Client: Which surface of my target, an archaeal DUF2203 family protein, does this nanobody cover?

The target sequence is MEKTHLSLEEAEELITKIKPSIIKLMRINKVLLLLKSVRIEYDDPHMSMTYNLRKKKKLYKLSYDFYNLLDKLHTQGCLVRDLNRGEVDFHSMFDGREIMLCWQISEKNIRYWHEADGGRETKKPVSMLIKIRKRLI

The starting nanobody is QVQLVESGGGLVQAGGSLRLSCAASGITISNYSMGWYRQAPGKERELVAGIDSIYDFPYYADSVKGRFTISRDNAKNTVYLQMNSLKPEDTAVYYCAALGLDRRIRFYWGQGTQVTVSS

Consultant: It covers a mostly helical face, including the target's Lys36 and a stretch from Leu59 to His74, plus a strand carrying Val80 and Arg81. The nanobody meets it with its CDR loops and part of its framework. All structures and binding outcomes here are computer predictions, not measurements. Numbering runs sequentially along each chain, with no antibody scheme.

Client: With the starting design as the baseline, what does arginine in place of Ile105 do?

Consultant: It is expected to reduce affinity sharply. This CDR3 isoleucine rests against the target's Val80, Arg81 and Leu83, and its backbone hydrogen-bonds to Arg81. The mutant has no reliable pose, but a positive charge probably suits neither the greasy side chains nor the neighbouring arginine.

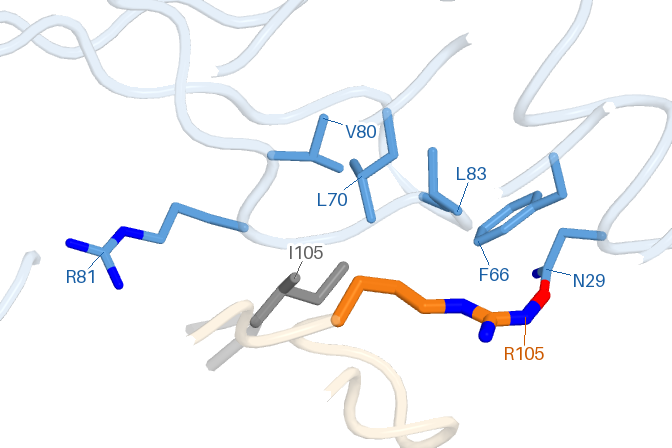
Arginine in place of Ile105 near the target's Val80, Arg81 and Leu83, with the old side chain gray, the new one orange and target residues blue. Here and below, any dashes link polar atoms that lie close in one sampled model; some don't hold up in repeat predictions, and the text doesn't count them.

Client: And aspartate in place of Tyr59?

Consultant: Binding is predicted to weaken greatly. In CDR2, Tyr59 lies across the target's Tyr60, Ser63, Tyr64 and Tyr67. The mutant cannot be placed with confidence; a short, charged side chain is presumably a poor partner for those rings.

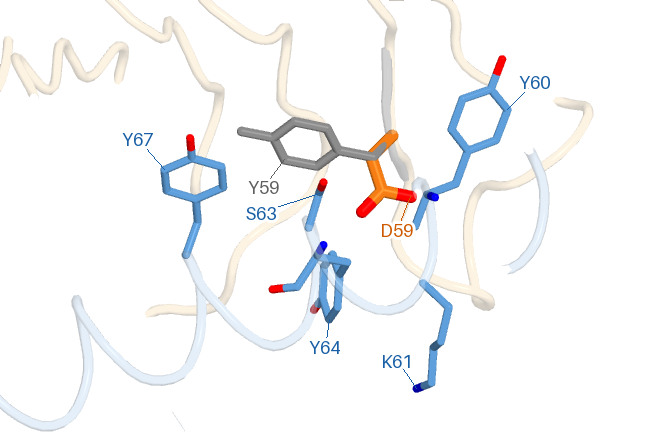
Aspartate in place of Tyr59, laid onto the baseline pose by the target's Tyr60, Tyr64 and Tyr67.

Client: What about glycine in place of Tyr59?

Consultant: A large loss of affinity is expected, with no dependable pose. Glycine brings no charge, which suggests that simply leaving the target's tyrosines uncovered is costly, though added backbone flexibility could contribute.

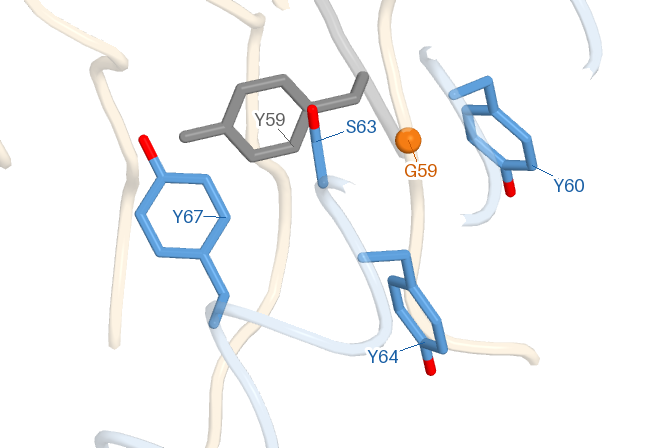
Glycine in place of Tyr59, with the target's Tyr60, Ser63, Tyr64 and Tyr67.

Client: How does tyrosine in place of Asp52 fare?

Consultant: It is predicted to weaken binding severely. Asp52, in CDR2, forms a salt bridge with the target's Lys36 and a hydrogen bond with its Tyr67. No clear pose emerges for the mutant, but a neutral ring cannot keep the salt bridge and may crowd the site.

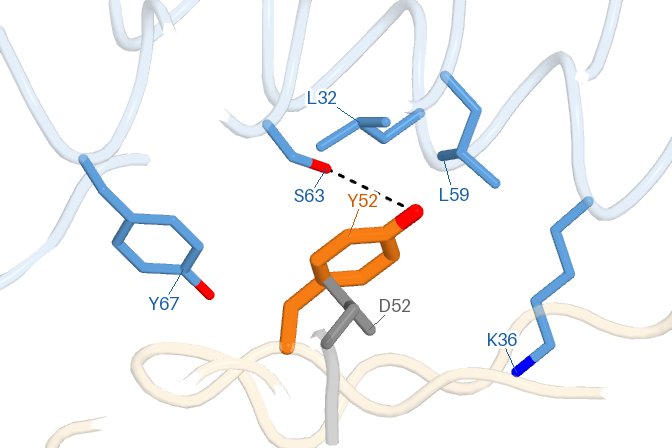
Tyrosine in place of Asp52, near the target's Lys36 and Tyr67.

Client: What happens with isoleucine in place of Tyr55?

Consultant: This edit is expected to enhance affinity, and it joins the baseline. The CDR2 tyrosine leans on the target's Lys36 and hydrogen-bonds to its backbone. Isoleucine gives up that bond, keeps the packing and also reaches the target's Leu59, while the binder's Phe57 gains contact with the target's Lys56. Better nonpolar packing seems to outweigh the lost bond.

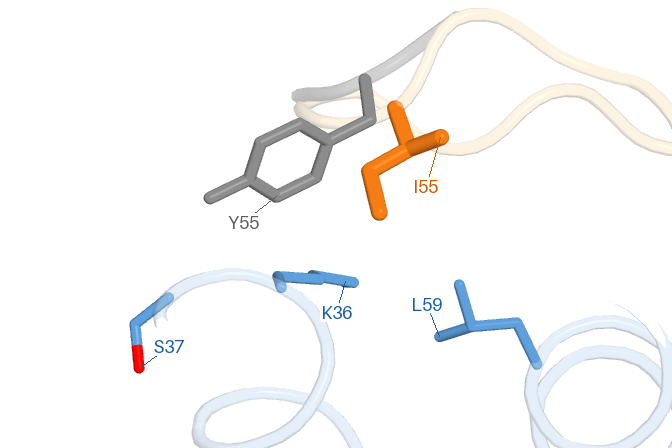
Isoleucine in place of Tyr55, beside the target's Lys36 and Leu59.

Client: On that baseline, what about valine in place of Phe107?

Consultant: Affinity is expected to fall steeply. Phe107, in CDR3, sits against the target's Leu70, Asp71 and His74. The mutant's placement is uncertain, and valine is probably too short to span that patch.

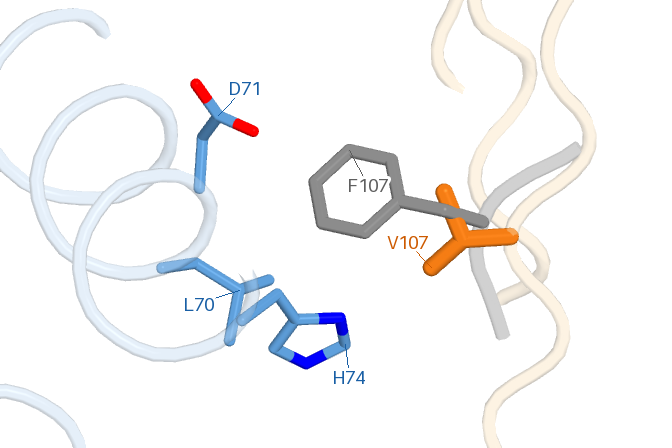
Valine in place of Phe107, laid onto the baseline pose by the target's Leu70, Asp71 and His74.

Client: And threonine in place of Ile105?

Consultant: It is predicted to weaken binding greatly, leaving no trustworthy pose. Threonine branches like isoleucine but is smaller and polar, so it likely offers too little nonpolar surface to the target's Val80 and Leu83.

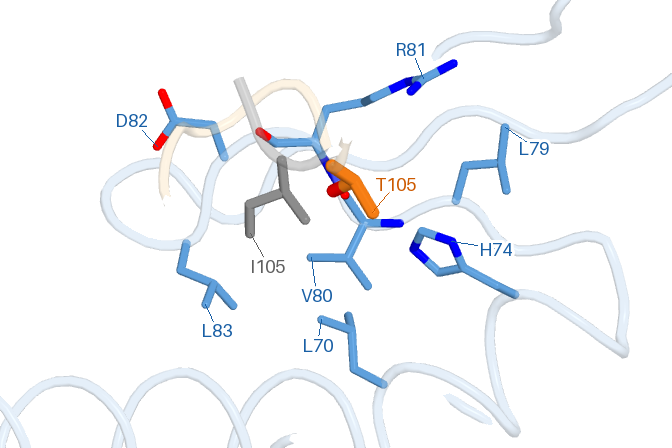
Threonine in place of Ile105, laid onto the baseline pose by the target's Val80, Arg81 and Leu83.

Client: What does isoleucine in place of Phe107 give?

Consultant: A sharp drop in affinity is expected, and the pose is unresolved. An extra carbon over valine apparently does not replace the flat ring against the target's Leu70 and His74.

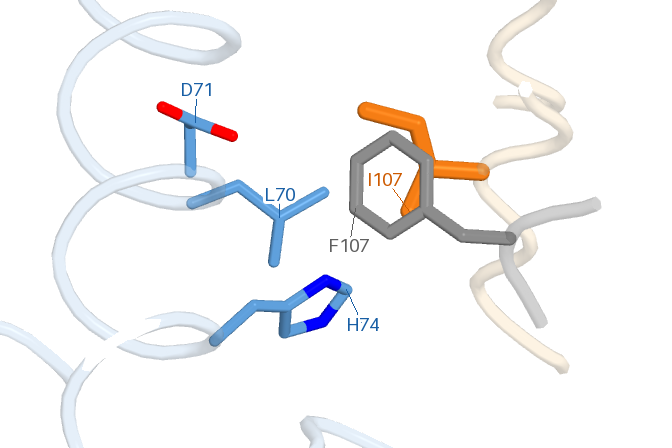
Isoleucine in place of Phe107, with the target's Leu70, Asp71 and His74.

Client: What about tyrosine in place of Asp52, now that Ile55 is present?

Consultant: Again it is predicted to weaken binding severely, with no convincing pose. The packing added by Ile55 does not seem to make up for losing the aspartate's links to the target's Lys36 and Tyr67.

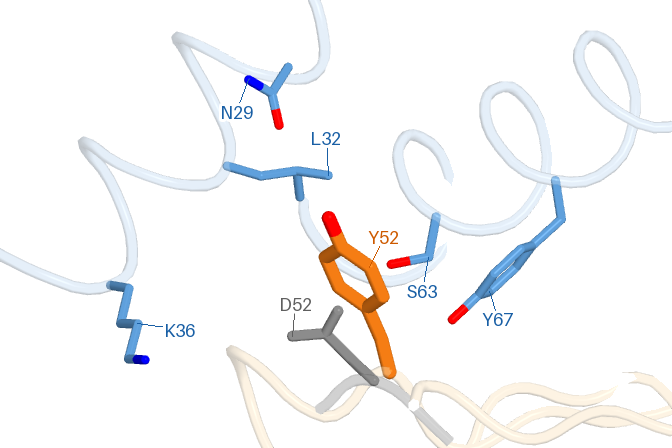
Tyrosine in place of Asp52, with the target's Leu32, Lys36 and Tyr67.

Client: And proline in place of Tyr59?

Consultant: This is expected to reduce affinity greatly. The nanobody adopts a different pose, with proline against the target's Leu53, Lys56, Lys57 and Tyr60, and no longer on Ser63, Tyr64 or Tyr67. Proline's short reach and constrained backbone may both disfavor the original arrangement.

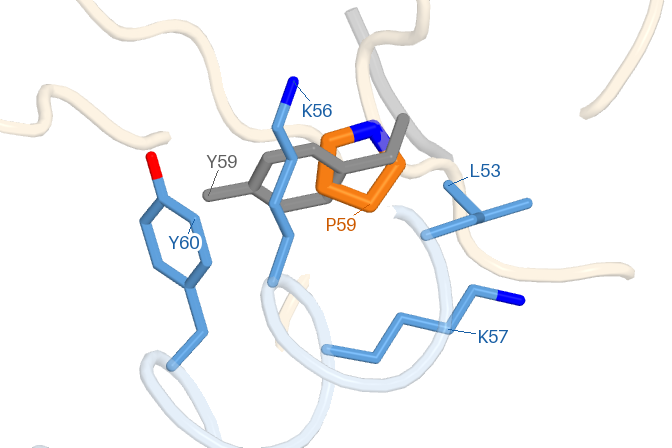
Proline in place of Tyr59, with the old binder laid onto the new pose near the target's Leu53, Lys56, Lys57 and Tyr60.

Client: How about leucine in place of Phe107?

Consultant: Much weaker binding is predicted, and the mutant finds no settled position. Leucine is hydrophobic and fairly large, so the target's Leu70, Asp71 and His74 seem to need more than greasiness, perhaps a broad, flat face.

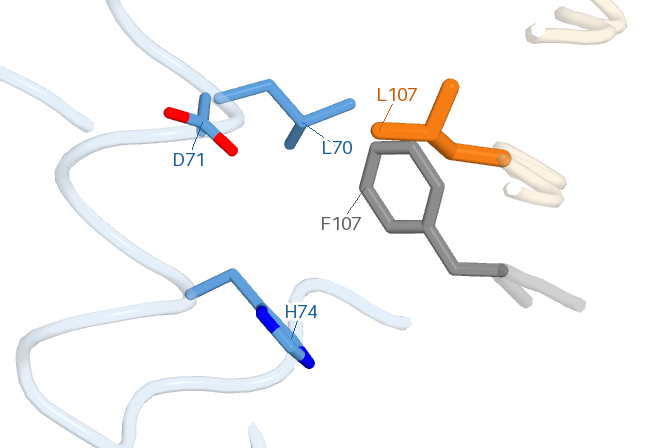
Leucine in place of Phe107, with the target's Leu70, Asp71 and His74.

Client: What does glutamate in place of Ile105 do?

Consultant: It is expected to reduce affinity sharply. Glutamate could in principle pair with the target's Arg81, but no credible pose appears. Burying a charge of either sign beside the target's Val80 and Leu83 is probably costly.

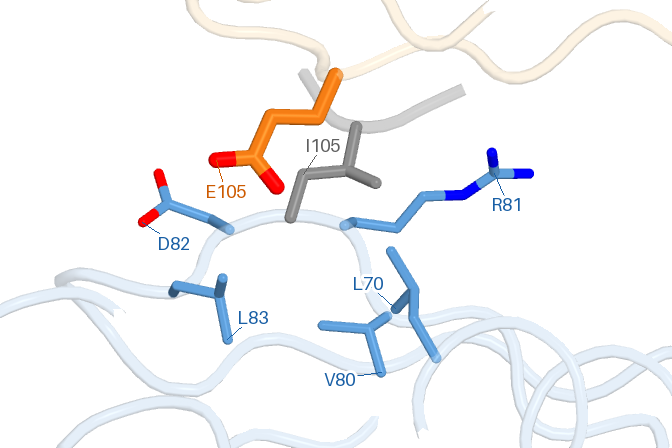
Glutamate in place of Ile105, laid onto the baseline pose by the target's Val80, Arg81 and Leu83.

Client: And tyrosine in place of Pro58?

Consultant: Binding is predicted to weaken greatly, with the pose left in doubt. This CDR2 proline only grazes the target's Tyr60, so its contacts do not explain the result. It may help hold the shape of the loop.

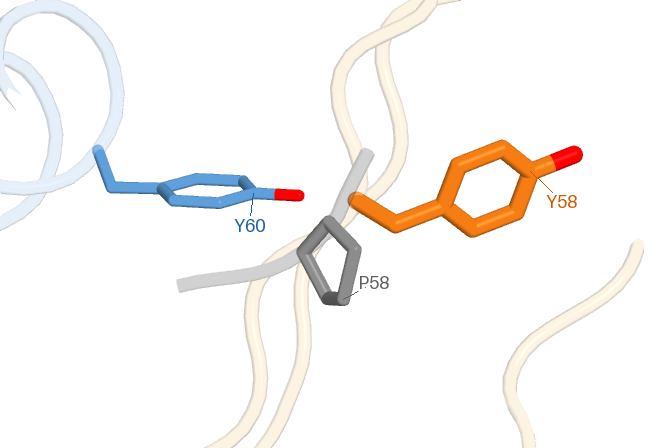
Tyrosine in place of Pro58, near the target's Tyr60.

Client: What about glutamine in place of Ile105?

Consultant: Expect a large loss of affinity, again without a reliable pose. Glutamine is uncharged, so polarity itself looks unwelcome where isoleucine meets the target's Val80 and Leu83.

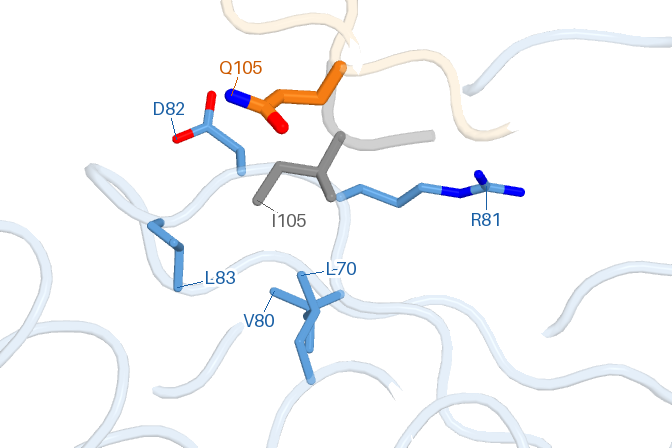
Glutamine in place of Ile105, laid onto the baseline pose by the target's Val80, Arg81 and Leu83.

Client: How does threonine in place of Phe107 fare?

Consultant: It is predicted to weaken binding severely, and the mutant cannot be positioned with any certainty. Small and polar, threonine likely leaves much of the target's Leu70 and His74 uncovered.

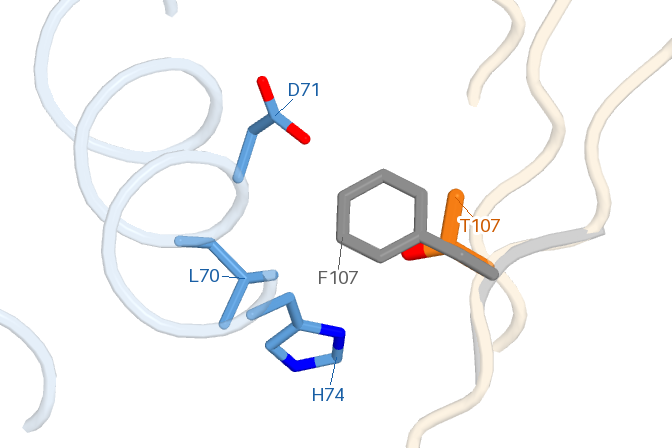
Threonine in place of Phe107, laid onto the baseline pose by the target's Leu70, Asp71 and His74.

Client: And tryptophan in place of Phe107?

Consultant: Tryptophan is expected to enhance affinity, so the baseline now carries it alongside Ile55. It touches the same target residues, Leu70, Asp71 and His74, while the binder's Leu99 loses contact with Leu70. The wider ring plausibly covers the patch more fully, which fits the predicted losses with every smaller, nonaromatic replacement tried.

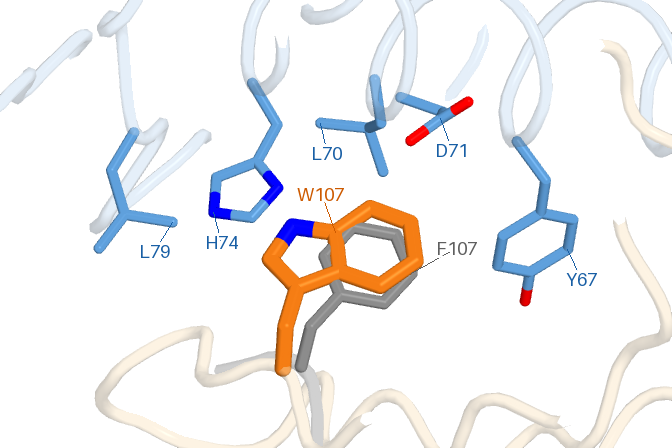
Tryptophan in place of Phe107, with the target's Leu70, Asp71 and His74.

Client: What happens with valine in place of Pro58?

Consultant: It is predicted to weaken binding, and proline stays. Valine likewise only brushes the target's Tyr60, but the binder's Asp52 loses its hydrogen bond to the target's Tyr67, and Ile55 loses contact with the target's Leu59. These indirect losses suggest that proline positions its CDR2 neighbours.

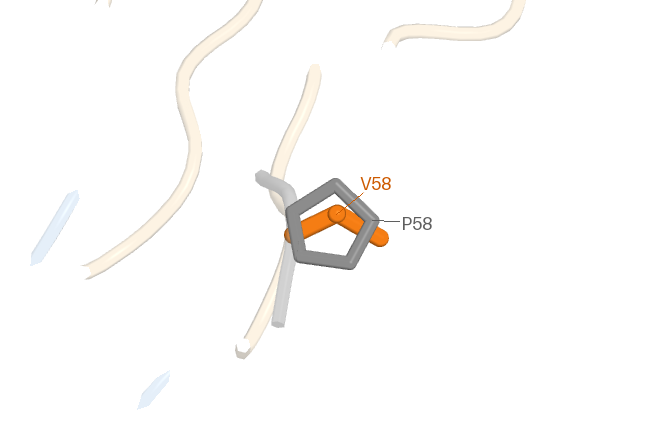
Valine in place of Pro58, with no target residue close enough to be drawn.

Client: And leucine in place of Tyr59?

Consultant: This mutant is predicted to strengthen binding and becomes the baseline. Leucine keeps the contacts with the target's Tyr60, Ser63 and Tyr67 but drops Tyr64. The binder's Leu47 also stops packing against the target's Asn68, and its Tyr95 leaves the target's Met1. The contacts alone do not explain the gain, though leucine may sit more snugly, supplying nonpolar bulk that aspartate, glycine and proline cannot.

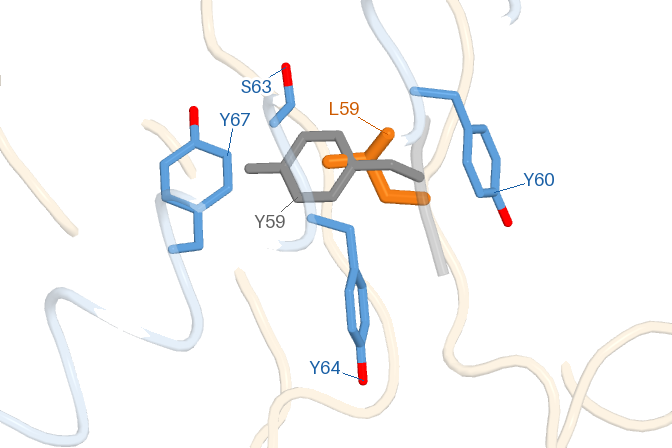
Leucine in place of Tyr59, among the target's Tyr60, Ser63, Tyr64 and Tyr67.

Client: Which design comes out best overall?

Consultant: The one combining Ile55, Leu59 and Trp107. It is predicted to bind far more strongly than the starting nanobody, and its modelled interface is confident.

Its sequence is QVQLVESGGGLVQAGGSLRLSCAASGITISNYSMGWYRQAPGKERELVAGIDSIIDFPLYADSVKGRFTISRDNAKNTVYLQMNSLKPEDTAVYYCAALGLDRRIRWYWGQGTQVTVSS

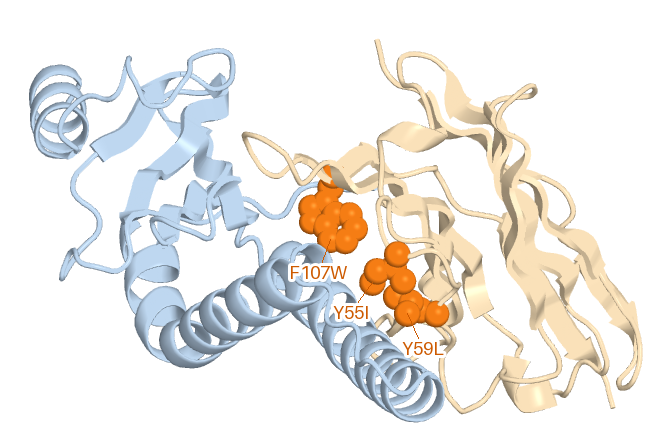
The final complex, with the target pale blue, the binder pale orange and the side chains that differ from the start as orange spheres.

Client: So what does this target want from a binder?

Consultant: The predictions favor nonpolar packing of the right shape around a well-placed charge. In CDR3, they favor a large aromatic at 107, tryptophan over phenylalanine, against the target's Leu70, Asp71 and His74, and isoleucine at 105 against its Val80, Arg81 and Leu83. In CDR2, they favor leucine at 59 among the target's tyrosines, isoleucine at 55 by its Lys36 and Leu59, aspartate at 52 to pair with Lys36, and proline at 58, probably for loop shape.

The framework's Glu44 and Arg45 also form modelled salt bridges with the target's Lys72 and Asp71, though no edit tests them. The predictions argue against polar or charged side chains at 105, smaller nonaromatic ones at 107, aspartate, glycine or proline at 59, tyrosine at 52, and tyrosine or valine at 58.